# Mutating a minibinder against a phosphoribosyltransferase domain

A tryptophan, with its broad aromatic ring and single hydrogen-bond donor, sits on a helix near the start of our target, a phosphoribosyltransferase domain-containing protein from Actinomycetes. It shares the binding site with a second tryptophan, several aliphatic side chains, and a scattering of histidines and arginines.

Target sequence: MSAPQVALELDWAALHASVGTLAGRIRSDGTPDVVVGVLRGGAIPAVMLAHQLGVRSVRTVEITRTTSDLPHTAKIPPAVRDAAALGPLAGLDVLLVDDVVGSGATADMAEQIVRARGPARVRLAVAVINVDNWNRPDDPLHHFDYVGTTCAGWVRFPWEL

Starting 63-residue minibinder: SEEEFIAEGFLIAKDMGDVDLDKLEDKVREELKDEFEDDEEFEKVLKNFMEFYKYEQEMLKEQ

In silico complex, binder last:
């Protein structure tokens, strides 16, 4: 198996421009009360969106338990940060943000967790959808409320350059 | 990972609010240095985070 070729490279300027476009669309539909970033990389566009939208409250949710693969180093998953960082959502307008979606499984689980907290509204924003990994019958561009761009393959973010 | 570092750095910055870059760098070092065994790798990742954050702040001012 060869490593997948990079289909999209985002430098900081491109990411900032994409986030700005998303912020404009989100603002036109109503500024959210809270922005929730899906850890790991979703926190970065979440904070960037919160800055542009003037939203003070940024929280996070983590879906994966990736630290079990490091037997020599005890990585403390940010469990306290994950559980406490999401906090109460009842009655709030929530914007849930992820950096890249492939199958959508992580985003769906994050949405389920958020909706279980009783928000008045949940909207989903994704910076990049890798359509090669979308294996569902519905259109990924209609599954999420705001999509920055799509690519057919691996995306490299500016922290990976 | 560098992704996790940068994500944590942005979250720290958001919690601090309007922040002097020097104060942000000090806080990030205080919060995150113990997650690295290699001081050289830590300093490289910290430098990258500070450059990325400064760029974003400058772009926000141009709006």
């Amino acid at each position: 198996m060869s490593a997948p070729q990079v289909a999209l490279e985002l430098d900081w300027a491109a990411l900032h421009a994409s986030v700005g476009t998303l912020a404009g669309r989100i603002r036109s539909d109503g500024t959210p009360d809270v922005v929730v970033g899906v850890l790991r990389g979703g926190a970065i566009p979440a904070v960037m969106l919160a800055h542009q939208l003037g939203v003070r409250s940024v929280r996070t949710v983590e879906i994966t338990r990736t630290t079990s693969d490091l037997p020599h180093t005890a990585k403390i998953p940010p469990a306290v940060r994950d559980a406490a960082a999401l906090g109460p959502l009842a009655g709030l307008d929530v914007l849930l943000v992820d950096d890249v979606v492939g199958s959508g499984a992580t985003a769906d689980m994050a949405e389920q967790i958020v909706r279980a907290r009783g928000p008045a509204r949940v909207r989903l924003a994704v910076a990049v959808i890798n359509v090669d990994n979308w294996n569902r019958p519905d259109d990924p561009l209609h599954h999420f409320d705001y999509v920055g761009t799509t690519c057919a393959g691996w995306v490299r973010f500016p922290w990976e350059l | 990972s560098e992704e996790e570092f940068i994500a944590e750095g942005f979250l720290i910055a958001k919690d601090m609010g309007d922040v002097d870059l020097d104060k942000l760098e000090d806080k990030v070092r205080e919060e995150l240095k113990d997650e690295f065994e290699d001081d050289e790798e830590f300093e490289k990742v910290l430098k990258n985070f500070m450059e990325f954050y400064k760029y974003e702040q400058e772009m926000l001012k141009e709006q």

All structures and binding effects here come from computation, and none has been measured.

The binder's helix 1 lies against target residues including I44 and V47, while its helix 3 meets W12, H16 and their neighbors. Each design makes one binder mutation and is compared with the parent sequence, the best design up to that point.

## M59Q

What happens when methionine on helix 3 becomes a polar glutamine?

Result: Predicted affinity is about the same, so the parent sequence stays. Either side chain rests against target H16, and binder Q63 gives up its hydrogen bond to that histidine at no apparent cost.

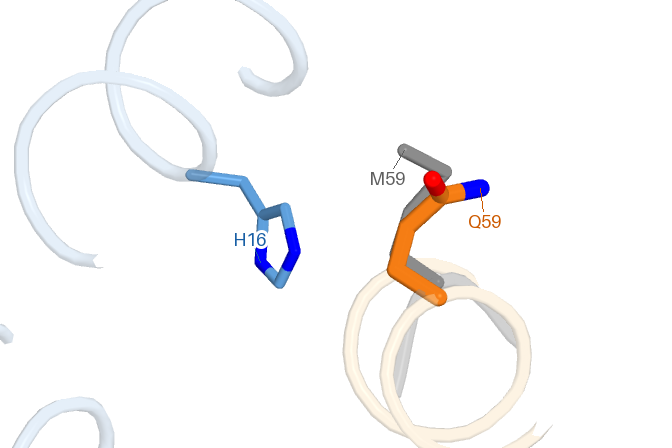
M59Q beside target H16, with the old side chain gray, the new one orange and the target blue. Only one of the repeated predictions is pictured each time, with dashes for its possible hydrogen bonds; the text goes by what most predictions agree on, which may be fewer bonds.

## K14L

How does leucine compare with lysine on helix 1?

Result: Predicted affinity is lower. Binder K14 lies along target V47, H51, R56 and V58 and hydrogen-bonds to the V55 backbone. The mutant cannot be placed reliably; the shorter leucine may lose that bond without covering enough surface to compensate.

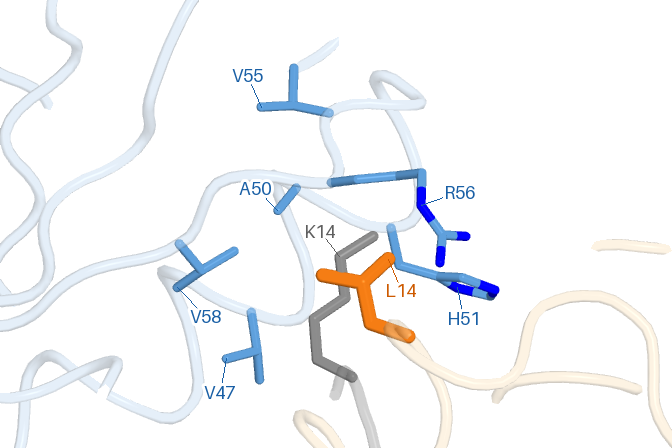
K14L among target V47, H51, V55, R56 and V58.

## E56K

What follows from reversing a charge on helix 3?

Result: By the model, this design is much less likely to bind. Binder E56 hydrogen-bonds to target H16 and touches M48. Lysine's charged tip cannot accept a hydrogen bond, which may be why no dependable complex emerges.

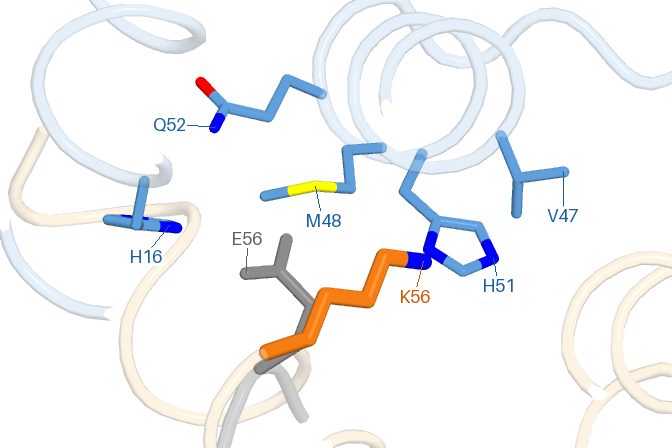
E56K overlaid on the parent's pose, near target H16, M48 and H51.

## E56Y

And if the same glutamate becomes tyrosine?

Result: The design has lower predicted affinity. Tyrosine still touches target M48 but hydrogen-bonds to H51 instead of H16. Binder M59 gains contact with target W12, while binder F52 leaves target P158 and W159 and binder E3 no longer nestles against target G41. The ring seems to unsettle the wider interface.

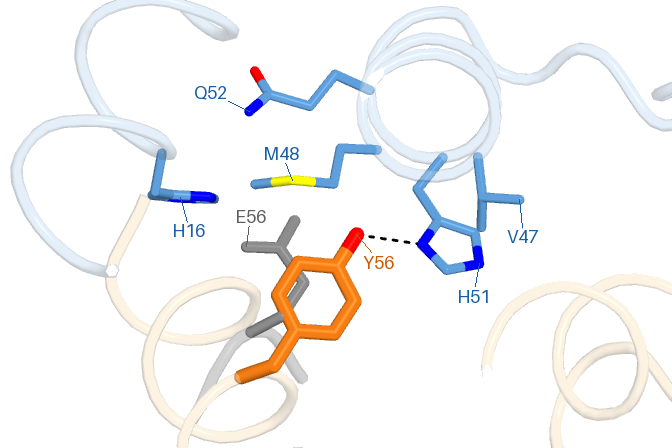
E56Y with target H16, M48 and H51.

## K14E

What does an acid do in place of this lysine?

Result: Binding is less likely, by the model. The mutant's placement is uncertain, but a carboxylate cannot donate the hydrogen bond that lysine gives to the backbone of target V55.

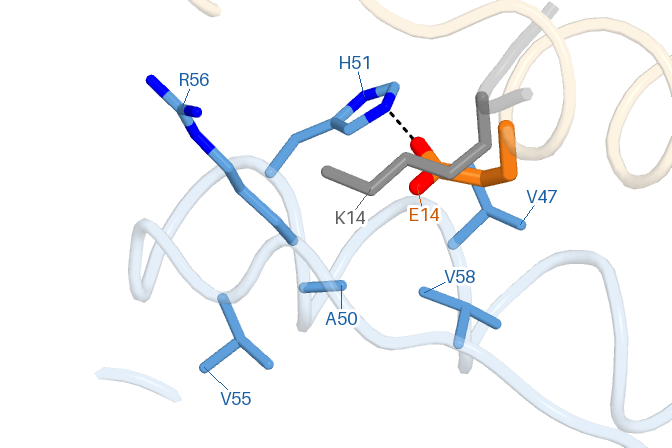
K14E near target V47, H51, V55 and R56.

## E3I

How does the binder fare with isoleucine near the start of helix 1?

Result: Predicted affinity is far lower, with no clear bound arrangement. Binder E3 sits near the like-charged target D99, but it also touches target G41 and W159 and hydrogen-bonds to the G41 backbone. These interactions apparently outweigh any repulsion.

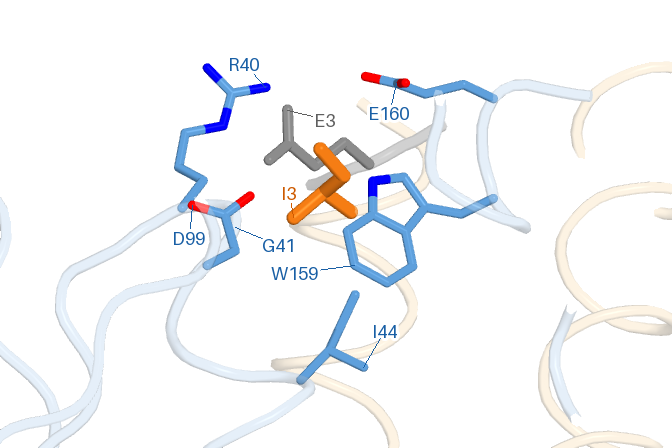
E3I with target G41, D99 and W159.

## L11V

What comes of shortening this helix 1 leucine to valine?

Result: The model makes binding much less likely and settles on no trustworthy complex. Binder L11 reaches target A43 and T60. Valine may fall short of them, and its beta branching is less suited to a helix.

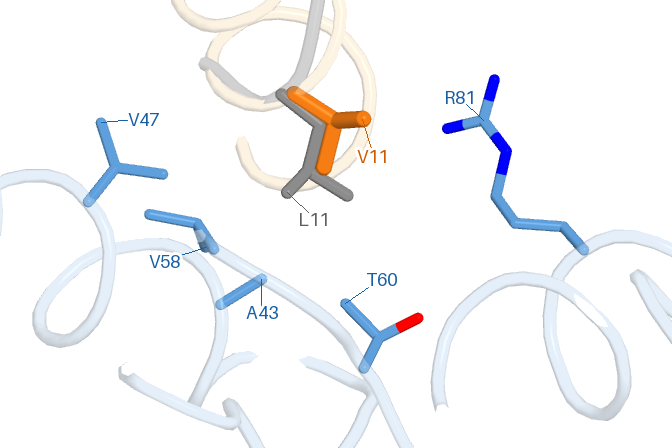
L11V overlaid on the parent's pose, near target A43 and T60.

## F52L

What if a helix 3 phenylalanine becomes leucine?

Result: Predicted affinity drops sharply. The ring of binder F52 contacts target W12, P158 and W159. The mutant's contacts are uncertain, but leucine lacks the flat aromatic face that suits tryptophan and proline rings.

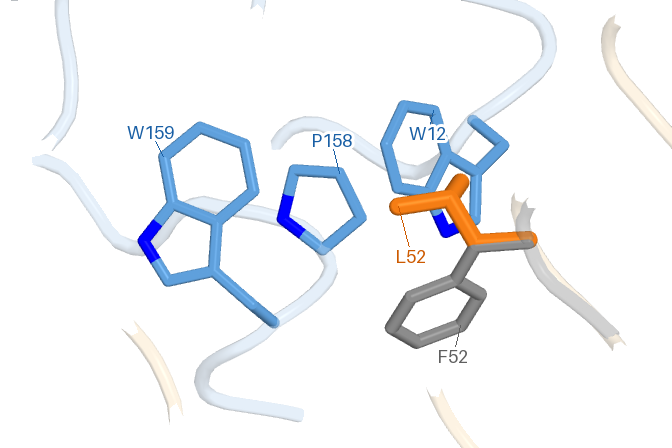
F52L overlaid on the parent's pose, with target W12, P158 and W159.

## E56D

How does aspartate, with the same charge and one less carbon, compare with glutamate?

Result: This design is less likely to bind, by the model, and has no reliable placement. Reaching target H16 and M48 plausibly takes glutamate's full length.

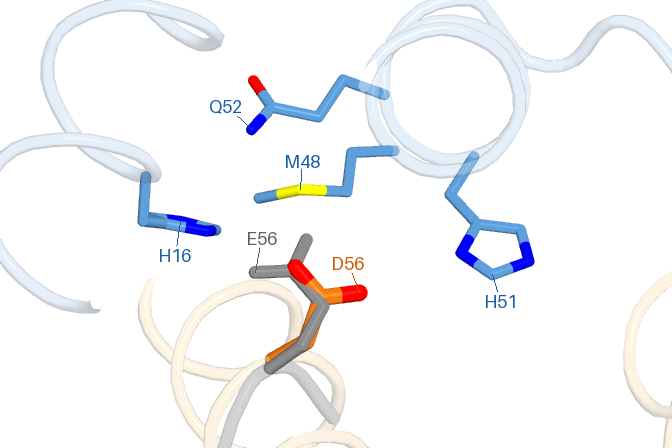
E56D beside target H16, M48, H51 and Q52.

## L11E

What happens with a negative charge at position 11?

Result: Predicted affinity is much lower, and the bound structure is unresolved. Where leucine meets target A43 and T60, glutamate would probably shed water without enough polar contact in return.

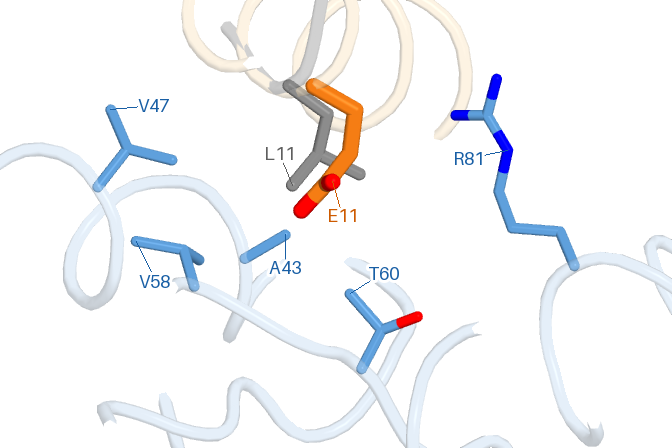
L11E overlaid on the parent's pose, near target A43, T60 and R81.

## N48R

What follows when asparagine on helix 3 becomes arginine?

Result: Predicted affinity is higher, and N48R joins the parent sequence. Asparagine has no lasting contact with the target, whereas the longer arginine hydrogen-bonds to the backbone of target P158. This new link likely outweighs the lost bond between binder Q63 and target H16.

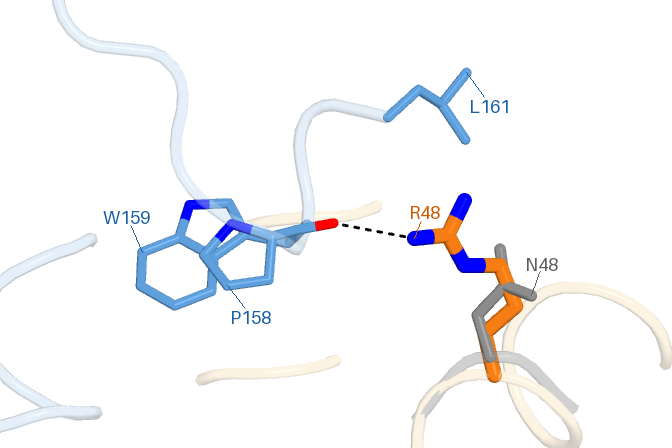
N48R with target P158, W159 and L161.

## A7T

How does threonine compare with alanine on helix 1?

Result: The design is far less likely to bind, by the model, with no convincing fit. Binder A7 sits against target I44, where there may be no room for a branched, partly polar side chain.

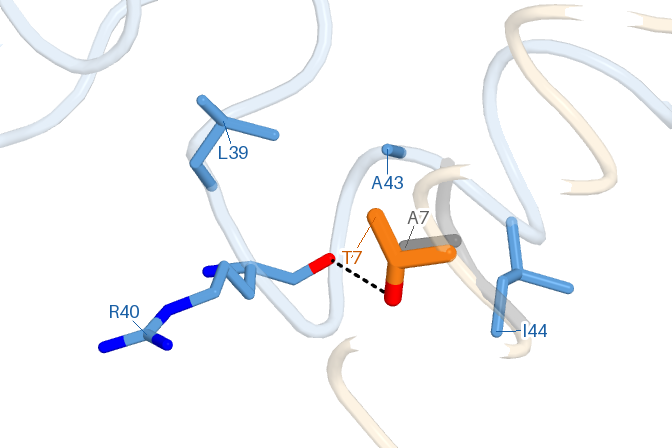
A7T among target L39, R40, A43 and I44.

## K14F

What does an aromatic ring do at position 14?

Result: By the model, binding is more likely, so K14F is carried forward with N48R. Phenylalanine keeps the contacts with target V47, H51, R56 and V58 and adds A50 and S57. The bond to target V55 goes, as do binder E3's bond to target G41 and binder F10's contact with target I44. A broad ring may repay these losses by covering more surface than leucine can.

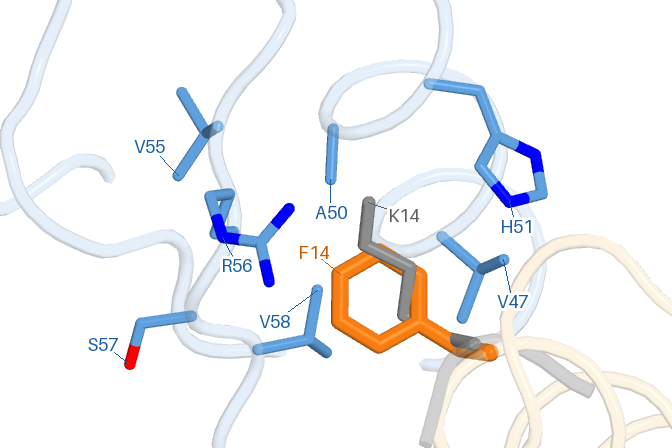
K14F among target V47, A50, H51, R56, S57 and V58.

## M59W

What if position 59 takes a tryptophan?

Result: Predicted affinity is lower. Tryptophan keeps methionine's contact with target H16 and adds Q52, and binder Y55 now touches H16 too. However, binder E56 leaves target W12 and bonds to H51, while binder R48 loses its bond to target P158. The bulk may nudge helix 3 away from more useful interactions.

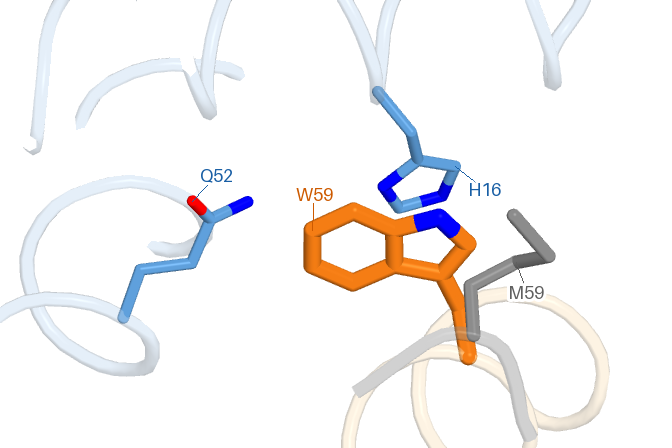
M59W beside target H16 and Q52.

## E56L

How does the design fare with a hydrophobic leucine at position 56?

Result: It is much less likely to bind, by the model. In the current parent sequence, E56 hydrogen-bonds to both target W12 and H16, whereas leucine retains only the contact with target M48. Binder F10 regains target I44, but binder R48 and F52 both lose target P158, and binder E3 loses target G41. Glutamate's bonds appear to help seat the whole binder.

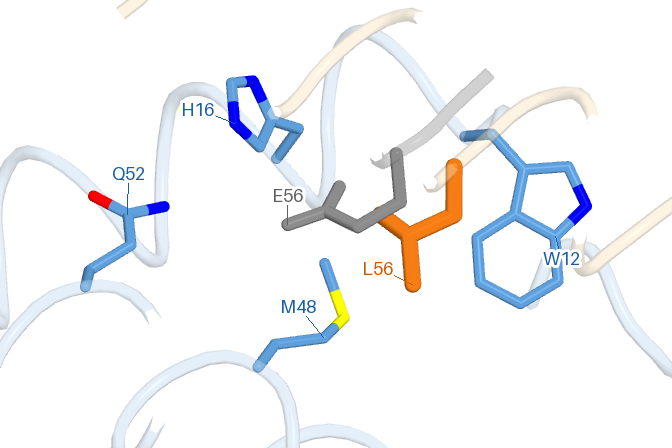
E56L with target W12, H16 and M48.

## E56A

And with a small alanine there?

Result: Predicted affinity is again far lower, this time without a well-defined complex. Alanine cannot bond to target W12 or H16 and is unlikely to clash, which points to the missing interactions as the cause.

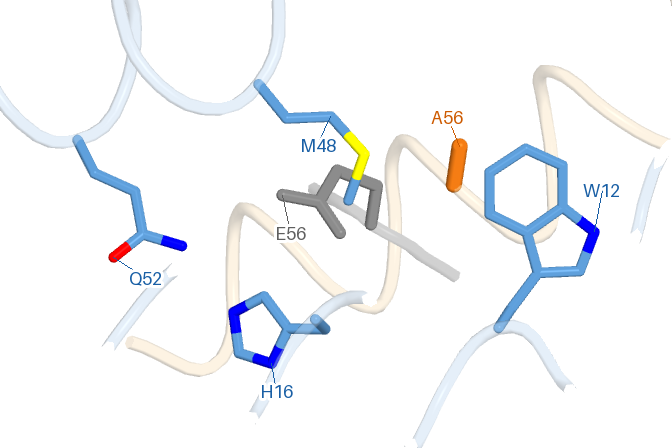
E56A with target W12, H16 and M48.

## F14R

What comes of putting arginine at position 14?

Result: The model finds binding far less likely. Phenylalanine spreads across target V47, A50, H51 and R56 through V58, but arginine touches only V58. Despite sharing lysine's charge, its wide polar tip seems to fit this patch poorly.

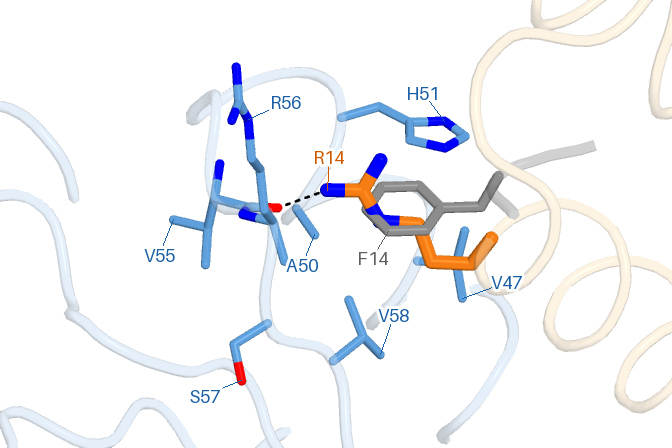
F14R among target V47, A50, H51, R56 and V58.

## L11Y

What does an aromatic tyrosine do at position 11?

Result: Predicted affinity falls steeply, and the binder's position becomes uncertain. Tyrosine may be too large for the space leucine fills beside target A43 and T60. Together with valine and glutamate, it suggests a spot selective for both size and hydrophobicity.

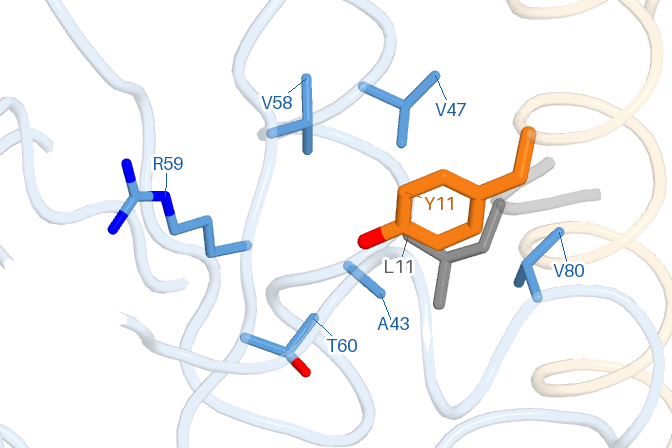
L11Y near target A43, V47, V58 and T60.

## M59K

How does lysine compare with methionine at position 59?

Result: Predicted affinity is higher, and M59K is kept. Lysine rests against target H16 as methionine does, while binder E56 sits less snugly against target W12 but keeps its hydrogen bond. These contacts do not explain the gain.

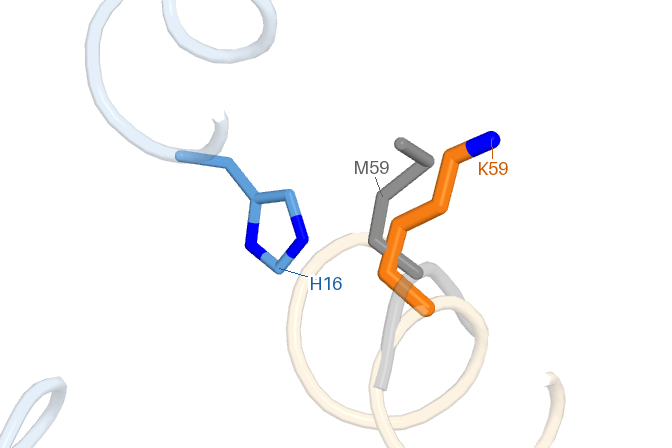
M59K beside target H16.

## N48R, K14F and M59K together

The best design overall carries these three mutations, and its predicted affinity is far higher than the starting design's.

Final sequence: SEEEFIAEGFLIAFDMGDVDLDKLEDKVREELKDEFEDDEEFEKVLKRFMEFYKYEQEKLKEQ

In its confidently modelled interface, binder R48 hydrogen-bonds to the backbones of target P158 and L161. Binder E4 and E8 form salt bridges with target R40 and R81, respectively, though no mutation tests them.

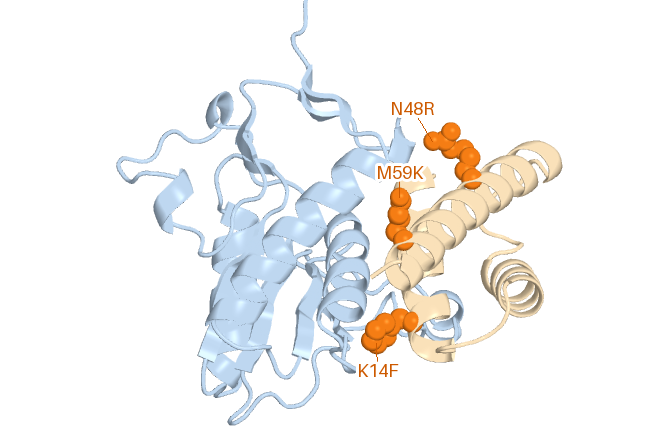
The final complex, with the target pale blue, the binder pale orange and the side chains from K14F, N48R and M59K as orange spheres.

## What this target wants from a binder

On binder helix 1, the predictions favor glutamate at 3 near target G41 and W159, a small alanine at 7 against I44, leucine at 11 beside A43 and T60, and phenylalanine at 14 across the patch around V47 and H51.

On helix 3, they favor arginine at 48 to reach the target's loop backbone, an aromatic ring at 52 against W12, P158 and W159, and glutamate at 56 to hydrogen-bond with W12 and H16. Position 59 accepts flexible polar side chains, with lysine preferred for unclear reasons.

The predictions disfavor isoleucine at 3, threonine at 7, a smaller, larger or acidic residue at 11, and leucine, glutamate or arginine at 14. They also weigh against losing the ring at 52, adding tryptophan's bulk at 59, and every replacement tried for the glutamate at 56.